# Reading a minibinder's interface with a DUF4054 protein

Target, a DUF4054 domain-containing protein from Aquitalea (possibly one domain of it): MNKPLNTNLALRRTVDHYALRAHLVLDTARHQAMTINQAGELDCYLETAWQGACRAFKSPPVKLGQAKATMITLLGQCYTESDTMIVTEDQWHALREGVNCADGVWLRLPAGMLLATM

Starting minibinder, 91 residues: NFIRMNLNKLKNDPEFKGYKEAFIEFLEEVLKSGKKLSKKELKKIAEKILKKKEEKNGIDEKIFKFLLNMMIFMGVEVQKDPEILEELRKV

Computed backbone of the complex, before any changes:
Amino acid sequence: MNKPLNTNLALRRTVDHYALRAHLVLDTARHQAMTINQAGELDCYLETAWQGACRAFKSPPVKLGQAKATMITLLGQCYTESDTMIVTEDQWHALREGVNCADGVWLRLPAGMLLATM
Amino acid sequence: NFIRMNLNKLKNDPEFKGYKEAFIEFLEEVLKSGKKLSKKELKKIAEKILKKKEEKNGIDEKIFKFLLNMMIFMGVEVQKDPEILEELRKV
Repeated sequence: MNKPLNTNLALRRTVDHYALRAHLVLDTARHQAMTINQAGELDCYLETAWQGACRAFKSPPVKLGQAKATMITLLGQCYTESDTMIVTEDQWHALREGVNCADGVWLRLPAGMLLATM
Repeated sequence: NFIRMNLNKLKNDPEFKGYKEAFIEFLEEVLKSGKKLSKKELKKIAEKILKKKEEKNGIDEKIFKFLLNMMIFMGVEVQKDPEILEELRKV
């Protein structure tokens, strides 16, 4: 009994860890300090949620798709010139809305399924 | 982490899964050099490979820029951890 409970707690802590890091990266992006590594972490959170939503829902959240597109633009714009990114207010807003959608997906779908998709 | 993101897109994303072999070719070239390559050297290799693909199929400018940066970054990481190439091959 303890092993199954401890396994479920470990999965939940892992999910909580990814969600916390996504929100910390959003804060960093607002202050024009998001690094490429942090952007990759944020994108992984969004992409995993997107893939899960595509498997589980008929219509994945539009705002989540828009945030994915925003990340592609950001990751393409700055690497050759700088290790940190310029994030416009509109881009940040799109990312925040996407992360809120992603939070909902991570809460509603089995953590094991989403983590295996990562 | 950024590596898992790249692997997931190359595995699952219809926009990016067609580039798996280009990434494999790139990482093989990086490891074959036998020395630590700079970002400028990595960019030159990646541009050669992506331009070859662009000539055959066309690549949107935003997607080209994204792919180029992803290759450069993965090139840096594969030099630290060559198992990344084997992980990509399993994708």

The site is mostly helical. It includes the target's hydrophobic I36, I72 and L75, its acidic D43 and E47, and loop residues C78, Y79, T80 and D83. The binder faces it mainly with helices 1 and 4. All structures and binding outcomes here are computed, not measured. Every candidate is made from the best design so far and compared with it, and every mutation is in the binder.

## Where helices 1 and 4 meet the target

Q: Do N8→L and K65→T make the binder stick better?

A: No, they make predicted binding much worse. In the starting design, N8 in helix 1 grazes the target's E47, T48, Q51 and T117, while K65 in helix 4 rests on its G76. The candidate cannot be placed reliably, so no new contacts explain the loss.

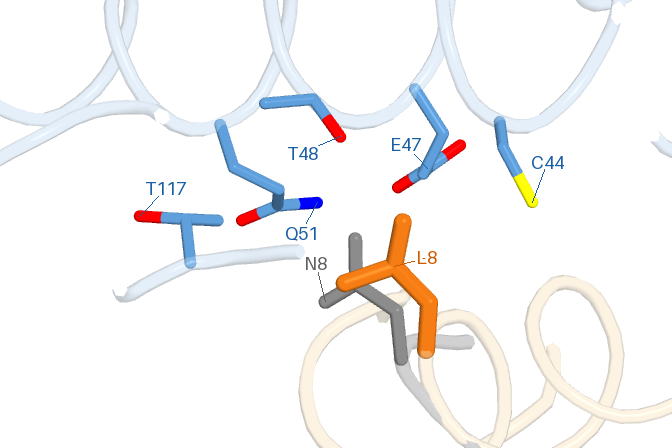
N8→L near target E47, Q51 and T117, with the old side chain gray, the new one orange and target residues blue. Here and below, any dashes link polar atoms that lie close in one sampled model; the discussion ignores those that don't recur across predictions.

Q: Do K62→M and I72→L give the target a stronger partner?

A: No, a far weaker one is predicted. In helix 4, K62 only brushes the target's T73, and the binder's own I72 makes no lasting contact. No dependable pose emerges, and the old contacts do not explain why.

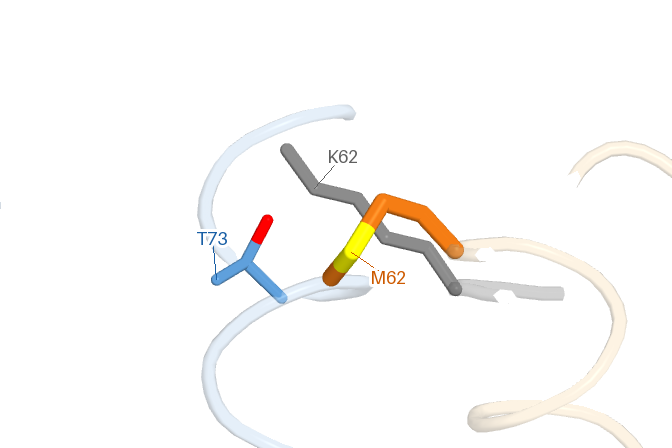
K62→M beside target T73.

Q: After K65→Y and N69→D, does the binder bind more or less avidly?

A: Much less avidly, the prediction suggests, and its placement is uncertain. N69 in helix 4 hydrogen-bonds to the backbone of the target's L75 and G76 and lies against Y79. Aspartate cannot donate such bonds, and tyrosine may fit poorly where K65 meets G76. Either could be responsible.

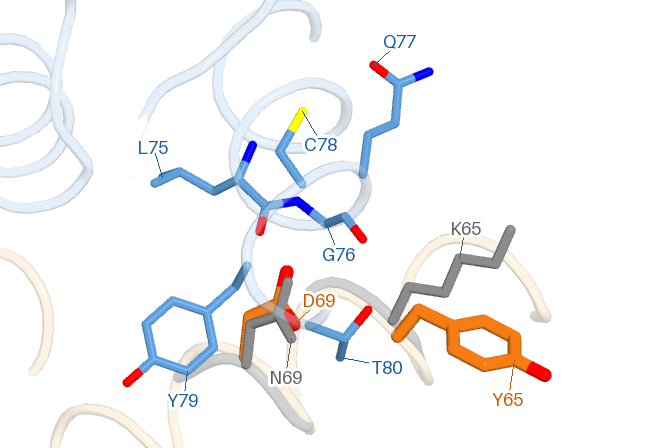
N69→D and K65→Y near target L75, G76 and Y79, with the candidate laid onto the earlier pose.

Q: Does the candidate with F2→V and N8→L retain, exceed or fall short of the binding of the best design so far?

A: It exceeds it in predicted binding, and both mutations carry forward. V2, in the N-terminal loop, keeps phenylalanine's contact with the target's I36. L8 now nestles against the target's E47 and T117, with a backbone hydrogen bond to Q51. Closer packing may help, though neither mutation is isolated. Since L8 is tolerated here, K65→T becomes the likelier culprit in the first candidate.

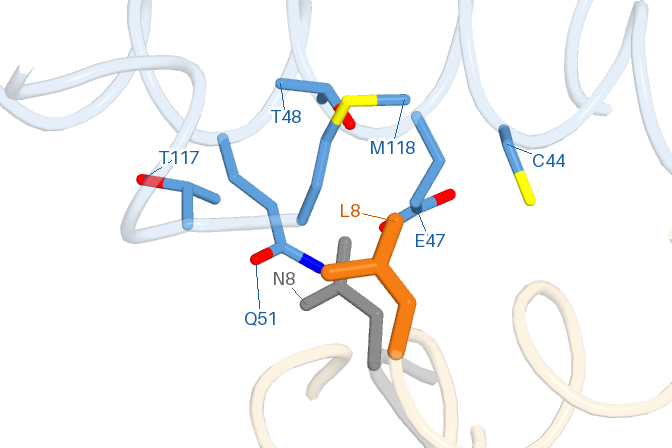
N8→L among target E47, Q51 and T117.

## The acidic patch and the hydrophobic surface

Q: Do R4→T and K9→L improve the binder's grip?

A: No, predicted binding worsens sharply. In helix 1, R4 lies on the target's C44, and K9 forms salt bridges with its D43 and E47. In the candidate's shifted pose, T4 meets N37 and L9 meets G40 and D43. The binder's V2 and N6 reach the target's Y79, but L8 leaves E47, and N12 and N69 lose hydrogen bonds to Q51 and L75. Leucine cannot pair with acids, which may release the helix.

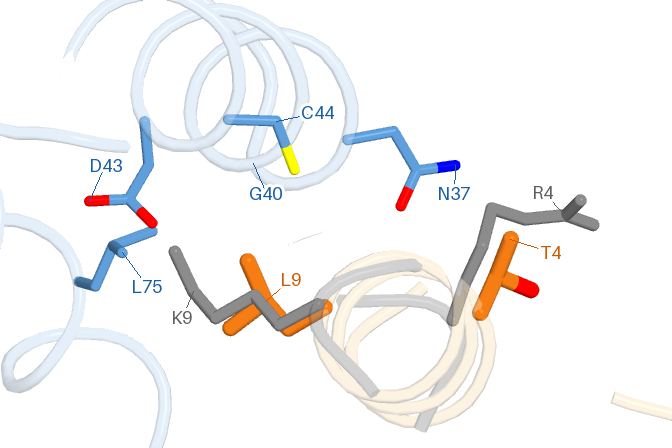
K9→L and R4→T near target N37, G40 and D43, with the old binder laid onto the new pose.

Q: Would L8→Q and K9→I make a stronger partner for the target?

A: No, a much weaker one in the prediction, with no trustworthy pose. Polar glutamine replaces the leucine lying on the target's E47 and T117, and isoleucine removes the charge that pairs with D43 and E47. The lost salt bridges are again a plausible cause.

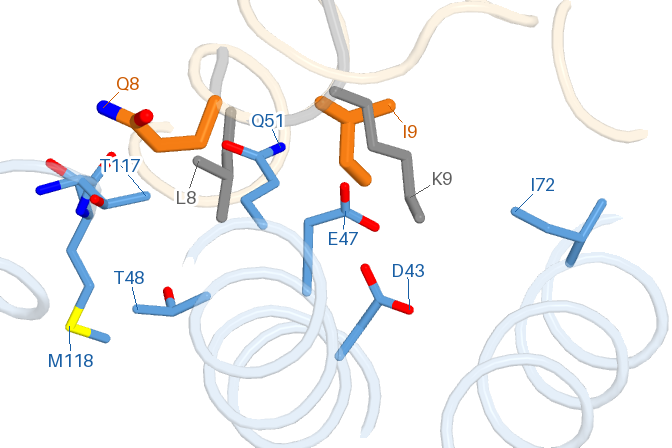
K9→I and L8→Q near target D43, E47 and T117, with the candidate laid onto the earlier pose.

Q: With F66→M and F73→Q, is binding more or less avid?

A: Far less avid, as modelled. In helix 4, F66 covers the target's I72 and L75, and F73 covers its I36. The candidate finds no reliable placement. Flexible methionine and polar glutamine probably shield these hydrophobic residues less well than aromatic rings, though their separate effects are unknown.

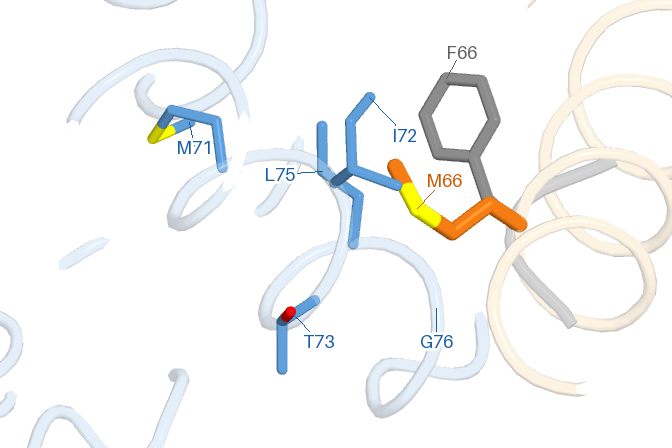
F66→M near target I72 and L75, with the candidate laid onto the earlier pose.

Q: Does combining V2→M, K9→R and M70→F retain, exceed or fall short of the binding of the best design so far?

A: Predicted binding falls far short. M2 still touches the target's I36 and adds G40, and R9 keeps both salt bridges. However, F70 in helix 4 loses methionine's contact with the target's L75. The binder's M5 also moves from D43 and L75 to C44 and E47, and R4 leaves C44. Disturbed packing around L75 may be the cost; keeping the charge at position 9 is not enough.

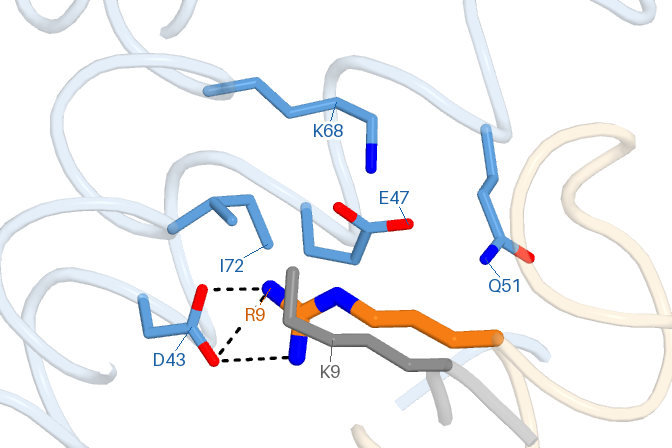
K9→R near target D43, E47 and K68.

## Helix 4 and the contacts alongside it

Q: Do K62→D and N69→V help the binder stick?

A: No, they greatly weaken predicted binding. D62 skims the target's I72 and T73, just as lysine does. V69 keeps the contact with Y79 but cannot make asparagine's hydrogen bonds to L75 and G76. The pose shifts, and the binder's R4 leaves C44. The charge reversal, the lost bonds or both could matter.

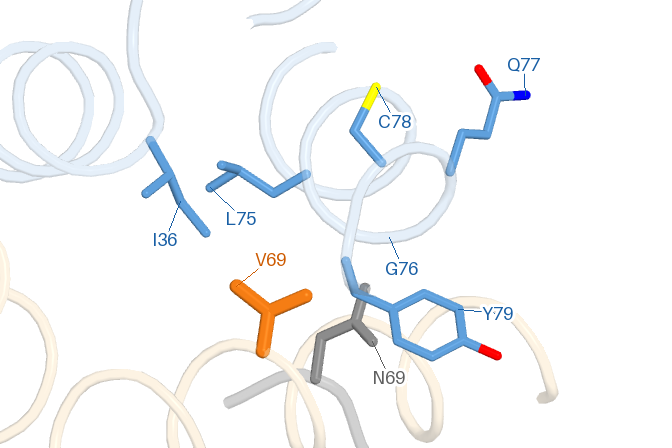
N69→V near target L75, G76 and Y79.

Q: Does the target gain a stronger partner from R4→K, L8→I and F73→T?

A: No, a weaker one is predicted. K4 keeps the target's C44 and adds packing and a hydrogen bond to the backbone of M118. I8 sits against C44, E47 and M118, without leucine's links to T117 and Q51. T73 loses the target's I36, suggesting that threonine is too short and that the new contacts do not compensate.

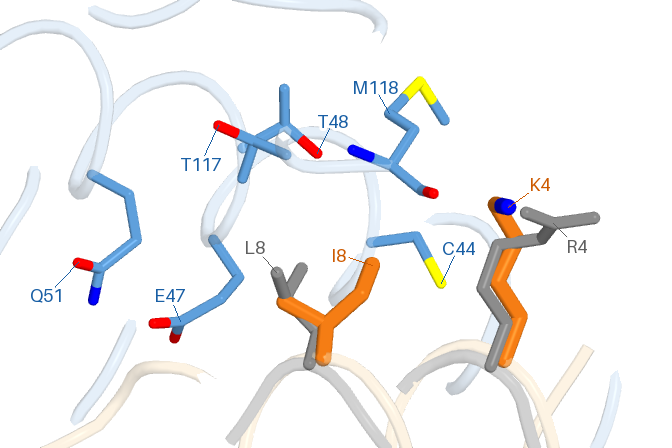
L8→I and R4→K near target C44, E47 and M118.

Q: Is the binder more or less avid after K62→L and N69→A?

A: Much less avid, by the prediction. The pose moves: L62 meets the target's Y18 and makes a backbone hydrogen bond to R21, both outside the original site. A69 gives up the bonds to L75 and G76 and merely grazes Q38. The binder's R4 and N12 lose C44 and Q51. An exposed leucine may invite another placement, while alanine offers little to hold the old one.

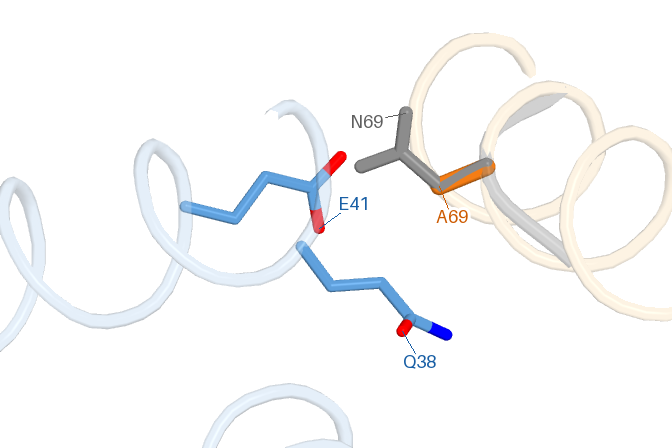
N69→A near target Q38 and E41, with the old binder laid onto the new pose.

Q: Does a candidate with K11→P, K62→H and K65→Q retain, exceed or fall short of the binding of the best design so far?

A: It falls far short in the prediction and has no settled pose. K11 makes no regular target contact, but proline could distort helix 1. The other mutations replace the lysines near the target's T73 and G76, so the cause stays open.

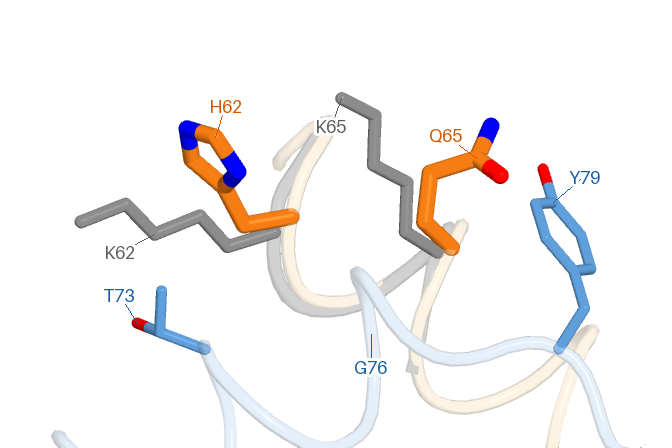
K62→H and K65→Q near target T73, G76 and Y79, with the candidate laid onto the earlier pose.

## From the N-terminal region to the target's loop

Q: Do K9→A and D13→S make the binder hold on better?

A: No, predicted binding is far worse, and the pose is unresolved. K9 pairs with the target's D43 and E47, while D13, in the loop after helix 1, pairs with its K68. Each also sits near a like charge. Removing both relieves that repulsion, but the salt bridges appear to be worth more.

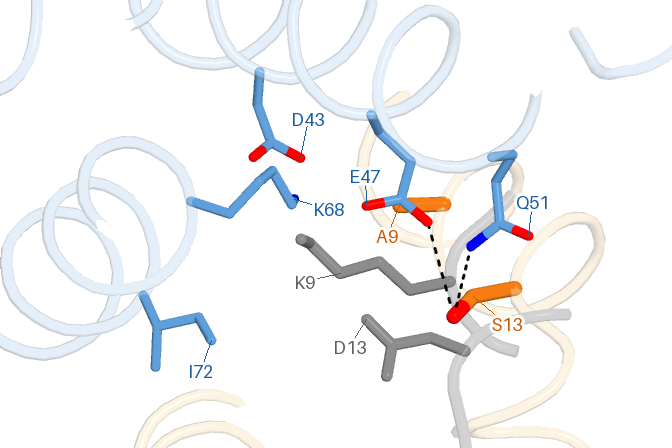
K9→A and D13→S near target D43, E47 and K68.

Q: Do V2→L and N69→R offer the target a stronger partner?

A: No, a far weaker one is expected. L2 keeps the target's I36 and adds G40. R69 trades asparagine's contacts for packing on I36 and C78 and a hydrogen bond to the C78 backbone. The binder's F73 loses I36, so the long arginine may be crowding it out.

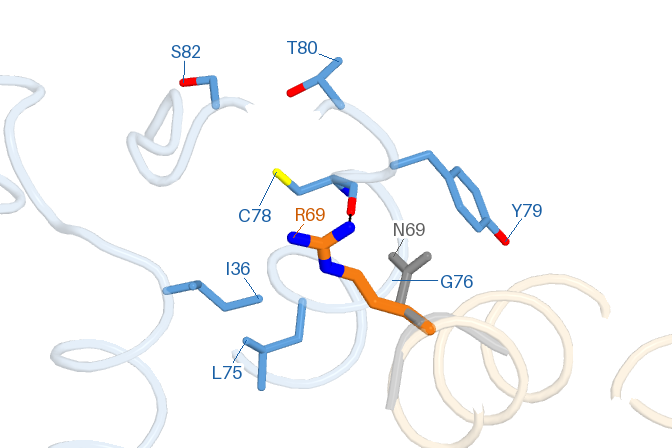
N69→R near target I36, C78 and Y79.

Q: After N1→S and N6→V, does the binder bind more or less avidly?

A: More avidly, the prediction suggests, and both mutations carry forward. The terminal S1 brushes the target's G40, E41 and C44, as asparagine does, but no longer N37. Position 6, in helix 1, has no persistent target contact before or after. The contacts do not explain this gain.

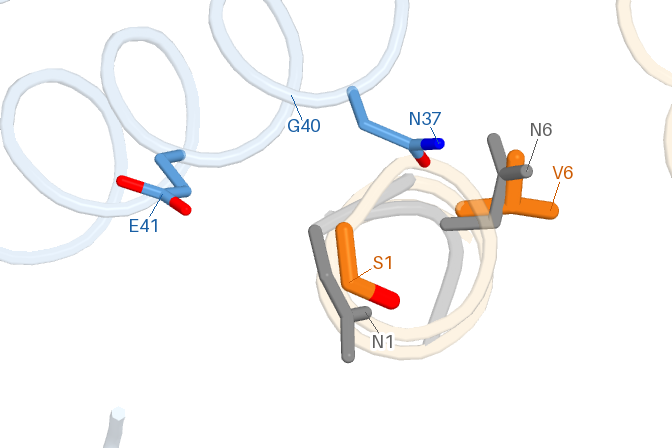
N1→S and N6→V, with target N37, G40 and E41.

Q: Do L8→N, N69→V and F73→Y retain, exceed or fall short of the binding of the best design so far?

A: They exceed it in predicted binding, and all are kept. Y73 holds the target's I36, adds C78, T80 and D83, and hydrogen-bonds to D83 through the hydroxyl that phenylalanine lacks. K39, in binder helix 3, gains contact with T80.

These gains may offset several losses. N8 only grazes the surface around the target's C44, E47 and T117, and the binder's N12 loses its hydrogen bond to Q51. V69 rests on G76 without asparagine's hydrogen bonds or Y79 contact. Tyrosine is a plausible contributor but is not isolated. Neither L8 nor N69 is indispensable, and the earlier loss with N69→V may reflect K62→D or the absence of Y73.

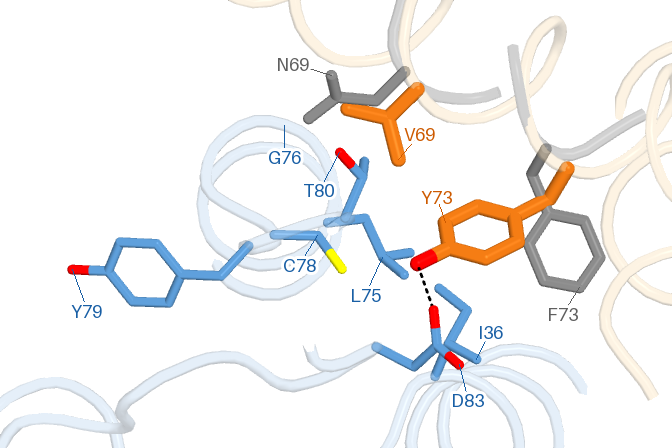
F73→Y and N69→V near target I36, G76, T80 and D83.

## What the target asks of a binder

The best design overall carries N1→S, F2→V, N6→V, N69→V and F73→Y, with position 8 back to asparagine. Its interface is modelled with confidence, and its predicted binding is far better than the start's.

Final sequence: SVIRMVLNKLKNDPEFKGYKEAFIEFLEEVLKSGKKLSKKELKKIAEKILKKKEEKNGIDEKIFKFLLVMMIYMGVEVQKDPEILEELRKV

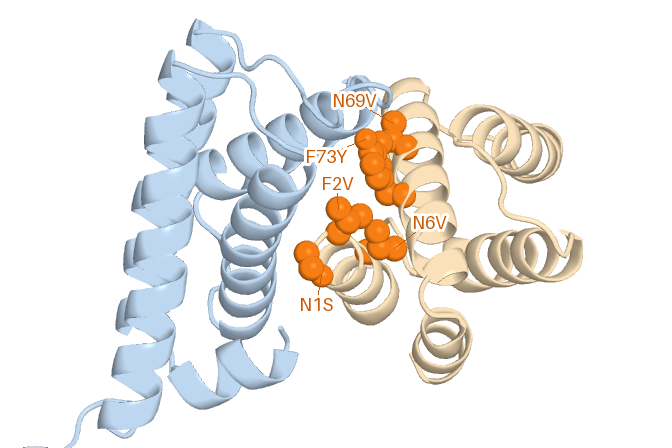
The final complex, with the target pale blue, the binder pale orange and side chains that differ from the start as orange spheres.

The predictions favor complementary charges: binder K9 against target D43 and E47, D13 against K68, and K39 against D83. They favor hydrophobic cover, with binder M5, F66 and M70 on target L75, F16 and F66 on I72, and V2 on I36. Binder position 73 suits an aromatic ring, and in the best design it is a tyrosine linking target I36 to D83.

Binder position 8 accepts leucine or asparagine. Position 69 accepts asparagine, or valine in the final combination. The predictions argue against removing the charge at 9, replacing the rings at 66 and 73 with nonaromatic side chains, or putting aspartate, alanine or arginine at 69. Every candidate replacing R4, K62 or K65 also loses predicted binding. Because all mutations come in combinations, these preferences remain inferences.